# An antibody against a Bacteroidota polyketide cyclase

This site on a Bacteroidota polyketide cyclase posed a problem of mixed chemistry. Acidic side chains, which are costly to strip of water, lay beside nonpolar ones, which favor burial. An antibody Fv had to accommodate both.

Target sequence: MQRDVNRLTAQTLIKAPIEMVWELWTNPVHIGKWNNMSEEWHTPVVENDLRAGGKLYLRMETKDGSEGFDYICNYDEIVMYKKIAHTTSDNRKTTITFVETEEGVRLTEAFEPESETPLDVQQEFCQSILNNFKHYAESTV

Starting Fv: VH: EVQLLESGGGLVQPGGSLRLSCAASGFIFSNYAMSWVRQAPGKGLEWVSAISEEEGETYYADSVKGRFTISRDNSKNTLYLQMNSLRAEDTAVYYCAKPNRISDYWGQGTLVTVSS VL: DIQMTQSPSSLSASVGDRVTITCRASQSNGKSVNWYQQKPGKAPKLLIYAYNKRKSGVPSRFSGSGSGTDFTLTISSLQPEDFATYYCQQNQENGAMTFGQGTKVEIK

The predicted pose of the binder on its target:
Amino acid sequence: MQRDVNRLTAQTLIKAPIEMVWELWTNPVHIGKWNNMSEEWHTPVVENDLRAGGKLYLRMETKDGSEGFDYICNYDEIVMYKKIAHTTSDNRKTTITFVETEEGVRLTEAFEPESETPLDVQQEFCQSILNNFKHYAESTV
Amino acid sequence: EVQLLESGGGLVQPGGSLRLSCAASGFIFSNYAMSWVRQAPGKGLEWVSAISEEEGETYYADSVKGRFTISRDNSKNTLYLQMNSLRAEDTAVYYCAKPNRISDYWGQGTLVTVSS
Amino acid sequence: DIQMTQSPSSLSASVGDRVTITCRASQSNGKSVNWYQQKPGKAPKLLIYAYNKRKSGVPSRFSGSGSGTDFTLTISSLQPEDFATYYCQQNQENGAMTFGQGTKVEIK
Repeated sequence: MQRDVNRLTAQTLIKAPIEMVWELWTNPVHIGKWNNMSEEWHTPVVENDLRAGGKLYLRMETKDGSEGFDYICNYDEIVMYKKIAHTTSDNRKTTITFVETEEGVRLTEAFEPESETPLDVQQEFCQSILNNFKHYAESTV
Repeated sequence: EVQLLESGGGLVQPGGSLRLSCAASGFIFSNYAMSWVRQAPGKGLEWVSAISEEEGETYYADSVKGRFTISRDNSKNTLYLQMNSLRAEDTAVYYCAKPNRISDYWGQGTLVTVSS
Repeated sequence: DIQMTQSPSSLSASVGDRVTITCRASQSNGKSVNWYQQKPGKAPKLLIYAYNKRKSGVPSRFSGSGSGTDFTLTISSLQPEDFATYYCQQNQENGAMTFGQGTKVEIK
């Protein structure tokens, strides 16, 4: 099962050192480059106050400008090189974990789904972004 | 621009083999699951096989298990379908598909005809 | 496995008509039903995903709806370029794509 009682999961294995994976995951300059659902999207604004009580703000848009939205969450917990937890304004929780293995860093994102979109579609979107991050990180090595 | 270009179709006798290729461009190929979907003349769409992203797991329709093998070469951005022990009912246009809901793209297909 | 039963198998309509195509899934799957359009000699194109979401660039005359296991594609005002075969589709757990048998829409 890819989720607990009320969470969906996406996972990837990134063949890069943990320090690089963490830097690329958390630095706003890098987030703006990899955080895209597909090749038709871009993320023109990223603000990231990476601390408990800090805020992550993302502006995500289609490249042709026809669609866009803001993503806003507050950080609940930061354990450097191991865990990031945050909560959206609609009280949905996400936990991101980083586990070092002999093959690389296993990154897992577990999140509470929103109620309007089918679960498999939400999982597909999250996994697509994670796959893009893996490619970005491994191309940077 | 995303493109998927199938090749390798043709006329083959029953029991024969063909290898289909699908050249992908305009997207990060290794990020996406890929599928083969076929359409017999005058008929509907029938899923054949899928392979997950990366060095993916493979899946097959019962009608082709043991005869067809899907594979991918991420370094060449190419999807393959090895078709062995071909039968007349395998006659169809074979589409290469990238069936991601936000980024769904299909090739124009390659015709496989299995006939004596 | 989930089966998709589509009706009607064909219909004829005039430009400007409202067209409705239905699809029944054999099991509930959380409304993750897609609709494809296929014009003669062309590959299928995704129109609607997640039962009611239009893919970018799809005209607003196309809409999707549904509840339980029953799903509907509606073309609110049929245009000459809309004659095509339409397929409903959903995924199995193993990534298999399951299609309805298709509905051919012909312009009178």

All structures and binding changes described here were computed from predicted interfaces, and none was measured. The prefixes H: and L: mark the antibody's heavy and light chains, each numbered sequentially, while unprefixed residues belong to the target. Each candidate was built on and compared with the reference, the best design up to that point.

## CDR-L1 and CDR-H1

The first candidate, L:K31->W, replaced a lysine that only grazed P118. Predicted binding was much weaker. The complex could not be modelled reliably, so the cause remained unclear, although the bulky indole may have been hard to accommodate.

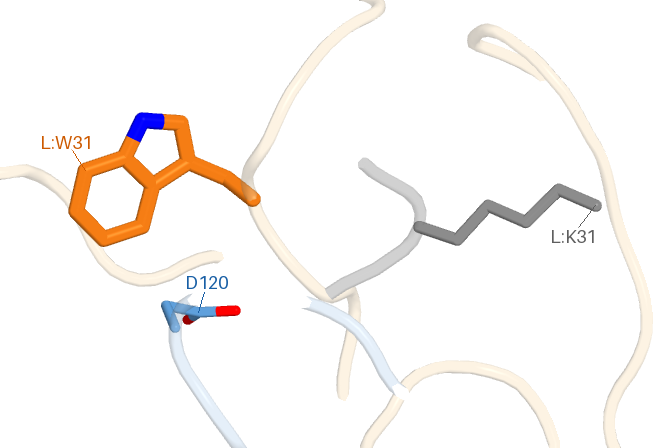
L:K31->W is overlaid on the reference pose near D120, with the old side chain gray, the new one orange and the target residue blue. Only one of the repeated predictions is pictured each time, with dashes for its possible hydrogen bonds; the text follows the consensus of the predictions, so the two can differ.

H:N31->Q lengthened a side chain that lay against N131, to which its backbone also hydrogen-bonded. The mutation was predicted to be severely damaging. Glutamine kept those contacts and added a bond to the N131 backbone, but the hydrogen bonds from H:Y32 to E39 and H:E53 to N131 disappeared. The local gain apparently came at its neighbors' expense.

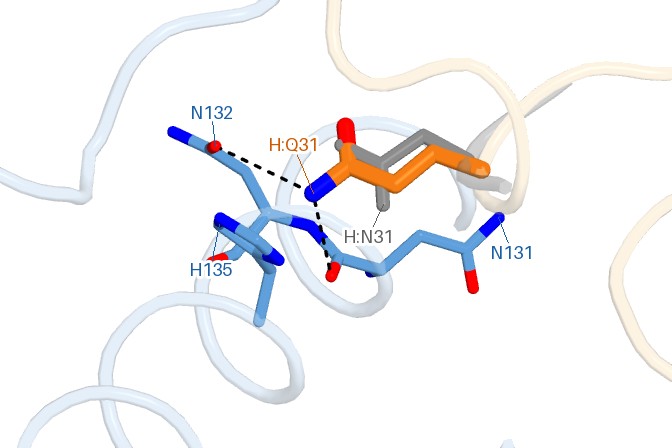
H:N31->Q is shown with N131, N132 and H135.

## Around the E39 loop and F125

In H:F27->Y/H:Y105->L/L:Y49->W, the original residues respectively rested on E39, hydrogen-bonded to E40 and packed against F125. This candidate was inferior by the score. H:Y27 still met E39 and the framework tryptophan reached both V121 and F125, but H:L105 found no stable partner. Despite new contacts elsewhere, E39 lost its salt bridge to H:K98 and its hydrogen bond to H:S103. Depriving the acidic loop of polar partners plausibly outweighed the extra packing.

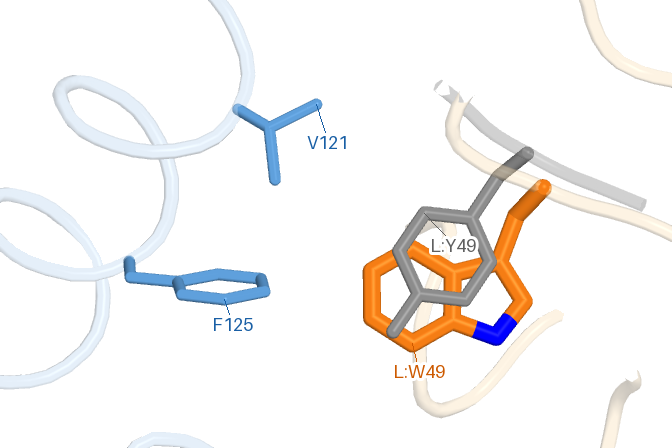
L:Y49->W is shown beside V121 and F125.

H:F27->N/H:E53->N/H:N100->F altered the ring on E39 and the residues hydrogen-bonding to N131 and S128, respectively. It was predicted to impair binding greatly. No dependable pose emerged, and the blame could not be divided among the three heavy-chain loops involved.

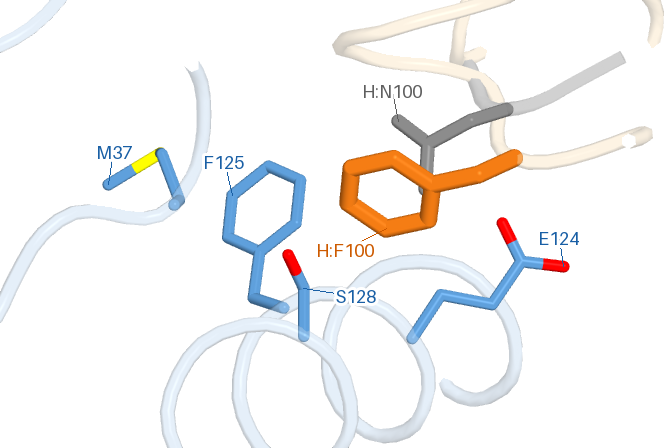
H:N100->F is shown among M37, E124, F125 and S128.

## CDR-H3 and the light chain along T117 to S128

H:R101->Y/L:Y51->N/L:K53->R replaced an arginine that formed salt bridges with D120 and E124, touched V121 and bonded to E124 through its backbone. In CDR-L2, L:Y51 had no consistent contact and L:K53 just brushed T117. The combination was predicted to be advantageous and became the reference.

H:Y101 kept the backbone bond, lay across D120, V121 and E124, and hydrogen-bonded to D120. L:R53 packed against and hydrogen-bonded to T117, while L:N51 skimmed P118. Nearby, H:N100 switched its bond from S128 to E124, and CDR-L1 gained contacts with D120. Broader packing may have compensated for the salt bridges, though no single mutation could be credited.

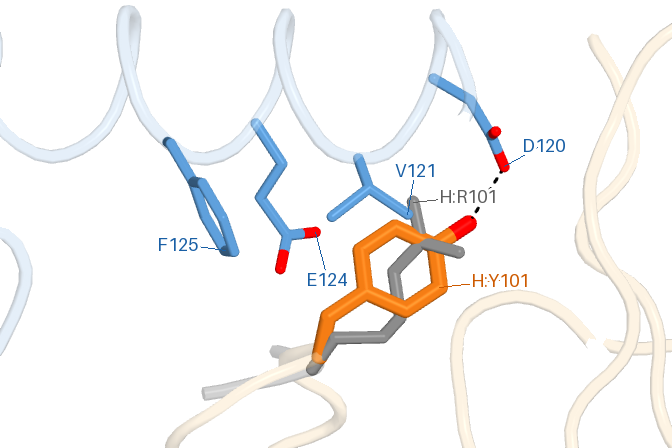
H:R101->Y is shown with D120, V121, E124 and F125.

H:N100->D/L:S32->N/L:R53->Q changed residues that hydrogen-bonded to E124, D120 and T117, respectively. Predicted binding fell sharply. The pose was uncertain, but one possible cause was repulsion between the new aspartate and E124.

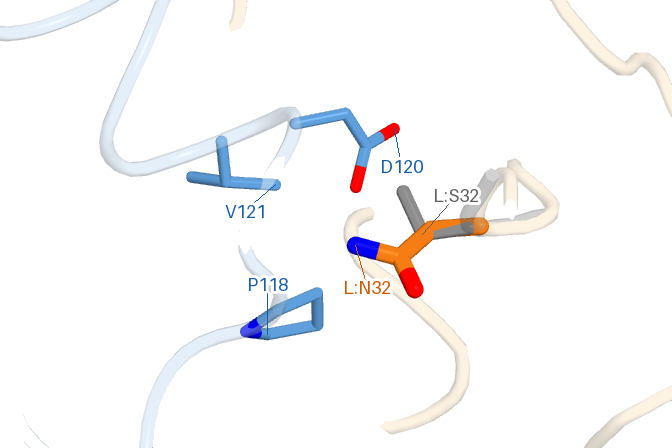
L:S32->N is overlaid on the reference pose beside P118, D120 and V121.

Next came H:F27->D/H:N100->K/L:A50->P, at positions that had contacted E39, E124 and P118. The candidate was far inferior by the score and could not be placed with confidence. Although lysine might seem suited to E124, an aspartate near E39 or a proline constraining CDR-L2 could have overwhelmed any benefit.

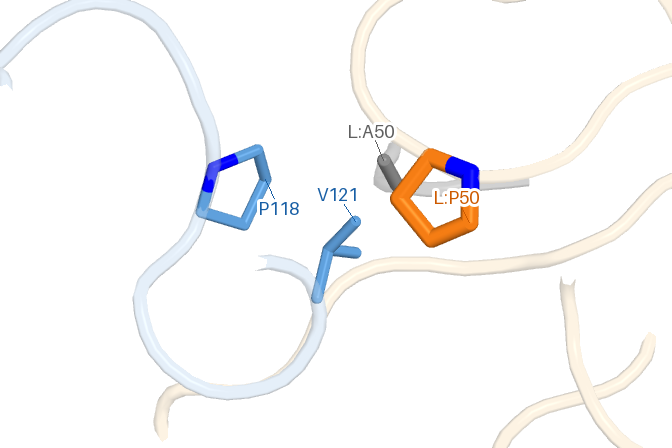
L:A50->P is shown with P118 and V121.

H:N100->D/H:Y101->L/H:S103->E changed the asparagine bonded to E124, the ring spanning D120, V121 and E124, and a serine lightly touching S38 and E40. Together the mutations were predicted to be highly damaging. There was no trustworthy structure to explain this, but adding two carboxylates opposite an acidic surface was a likely liability.

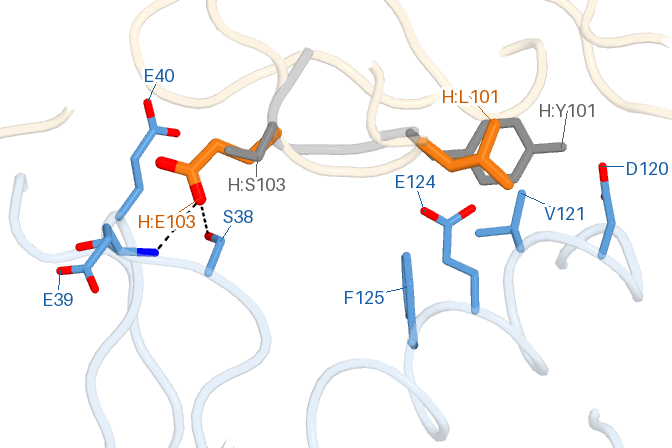
H:Y101->L/H:S103->E is shown with S38, E39, E40, D120, V121, E124 and F125.

H:Y101->F removed only the hydroxyl from the tyrosine that hydrogen-bonded to D120. Predicted binding was stronger, and this candidate became the reference. Phenylalanine lost that bond but retained the packing and the backbone bond to E124. The hydroxyl perhaps had not repaid the cost of displacing water from itself and D120.

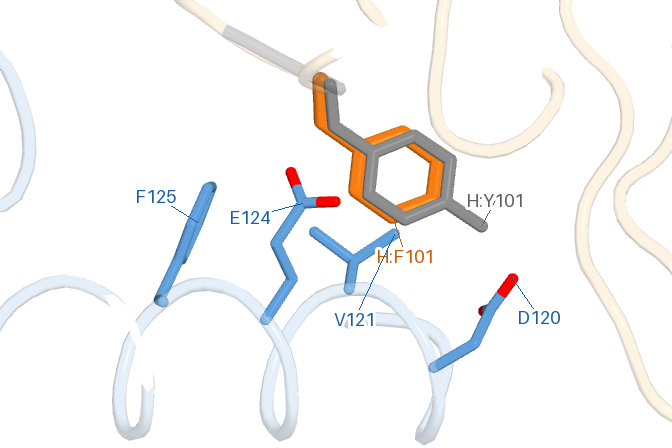
H:Y101->F is shown against D120, V121, E124 and F125.

H:F101->H exchanged the ring covering D120, V121 and E124 for a smaller, polar one. It was predicted to be tolerated, with no clear gain, so phenylalanine stayed. Histidine gave up packing on D120 but added a side-chain hydrogen bond to E124, while L:S56 gained one to D64. These changes may have roughly cancelled.

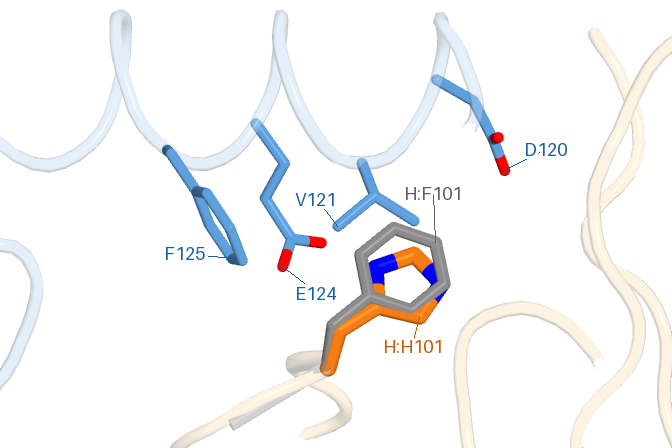
H:F101->H is shown with D120, V121, E124 and F125.

## The flanks at H135 and P118

H:G26->N/H:F27->Y/H:I28->S rewrote a stretch of CDR-H1 in which glycine grazed E39, phenylalanine rested on it and isoleucine leaned on H135. Binding was predicted to be much weaker. All three new residues made only glancing contact with E39, the H135 packing vanished, and H:E53 lost its hold on N131. Loss of the nonpolar contact or of glycine's backbone freedom may have unsettled this flank.

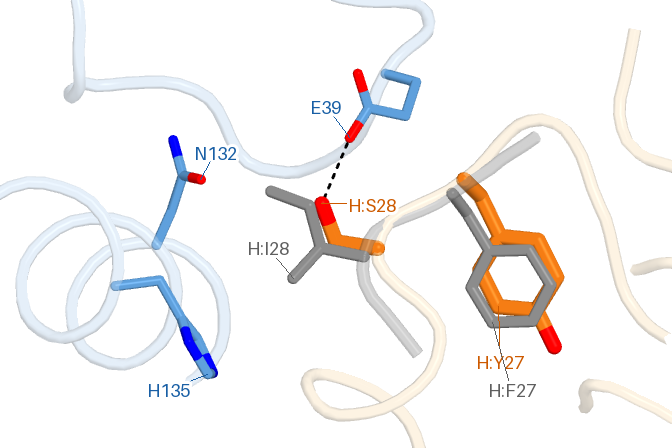
H:F27->Y/H:I28->S is shown with E39, N132 and H135.

L:S32->A trimmed a serine that touched P118 and bonded to D120 through both side chain and backbone. Predicted binding was essentially unchanged, and the reference kept serine. Alanine preserved the packing and backbone bond, suggesting that the hydroxyl contributed little.

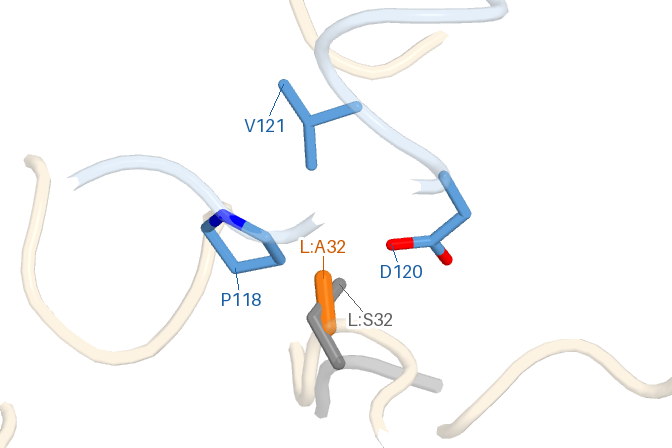
L:S32->A is shown beside P118, D120 and V121.

## Between the M37 loop and the E124 helix

H:I102->F enlarged a CDR-H3 residue nestled against M37, S38 and F125. The mutation was predicted to improve binding and was carried forward. The ring contacted M37, V121, E124 and F125, and its backbone bonded to S38. Elsewhere, H:N100 regained S128, L:K55 formed a salt bridge with E40 and L:S56 bonded to D64. Phenylalanine probably filled this largely nonpolar patch more completely.

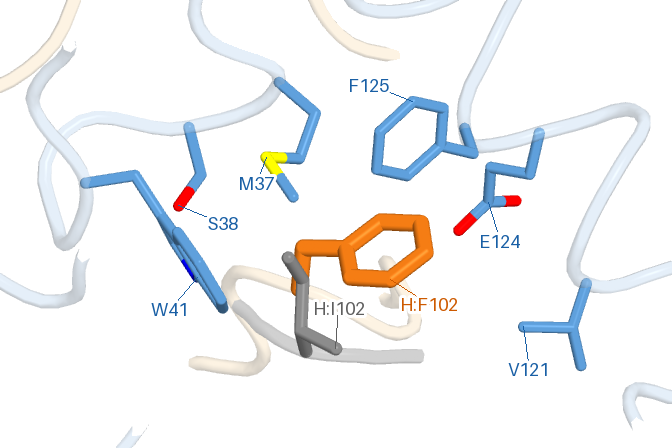
H:I102->F is shown among M37, S38, W41, V121, E124 and F125.

H:Y32->E/H:F101->L/H:Y105->R replaced the tyrosines hydrogen-bonding to E39 and E40, along with the ring over D120, V121 and E124. It was predicted to impair binding. H:E32 put negative charge beside E39, leucine packed only against E124, and arginine found no lasting partner. H:N100 also lost its bonds to E124 and S128. Repulsion and reduced packing seemingly outweighed gains such as a salt bridge from L:R53 to E114.

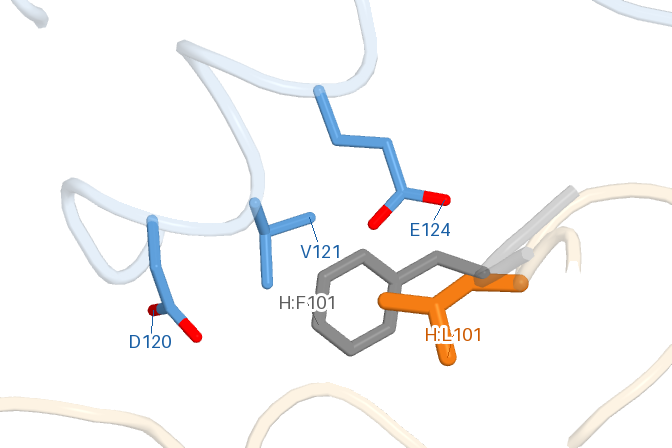
H:F101->L is shown with D120, V121 and E124.

## The interface as a whole

The best design carried H:R101->F/H:I102->F/L:Y51->N/L:K53->R, and its predicted binding was far stronger than that of the starting Fv.

Its sequence: VH: EVQLLESGGGLVQPGGSLRLSCAASGFIFSNYAMSWVRQAPGKGLEWVSAISEEEGETYYADSVKGRFTISRDNSKNTLYLQMNSLRAEDTAVYYCAKPNFFSDYWGQGTLVTVSS VL: DIQMTQSPSSLSASVGDRVTITCRASQSNGKSVNWYQQKPGKAPKLLIYANNRRKSGVPSRFSGSGSGTDFTLTISSLQPEDFATYYCQQNQENGAMTFGQGTKVEIK

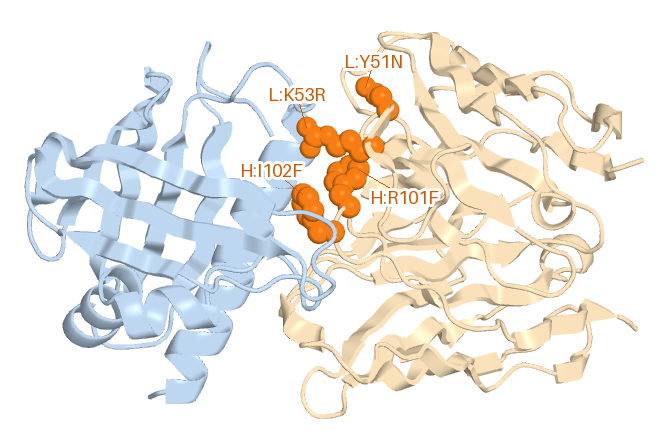
The whole complex is shown with the target pale blue, the antibody pale orange and the side chains that differ from the start as orange spheres.

The predictions favored an aromatic center in CDR-H3, with phenylalanine or histidine at H:101 against V121 and E124, and phenylalanine at H:102 reaching M37 and F125. Around it they favored keeping polar partners: H:N100 for E124 and S128, H:Y32 and H:Y105 for E39 and E40, and H:N31 and H:E53 for N131. The flanks retained H:F27 on E39, H:I28 on H135, L:R53 on T117 and a small residue at L:32, though most of these surrounding positions were tested only in combination.

The predictions disfavored tryptophan at L:31, glutamine at H:31, and combinations that brought new carboxylates near the target's acids or removed the acidic loop's partners. Even on this charged surface, well-fitted packing appeared to count for more than an additional hydrogen bond.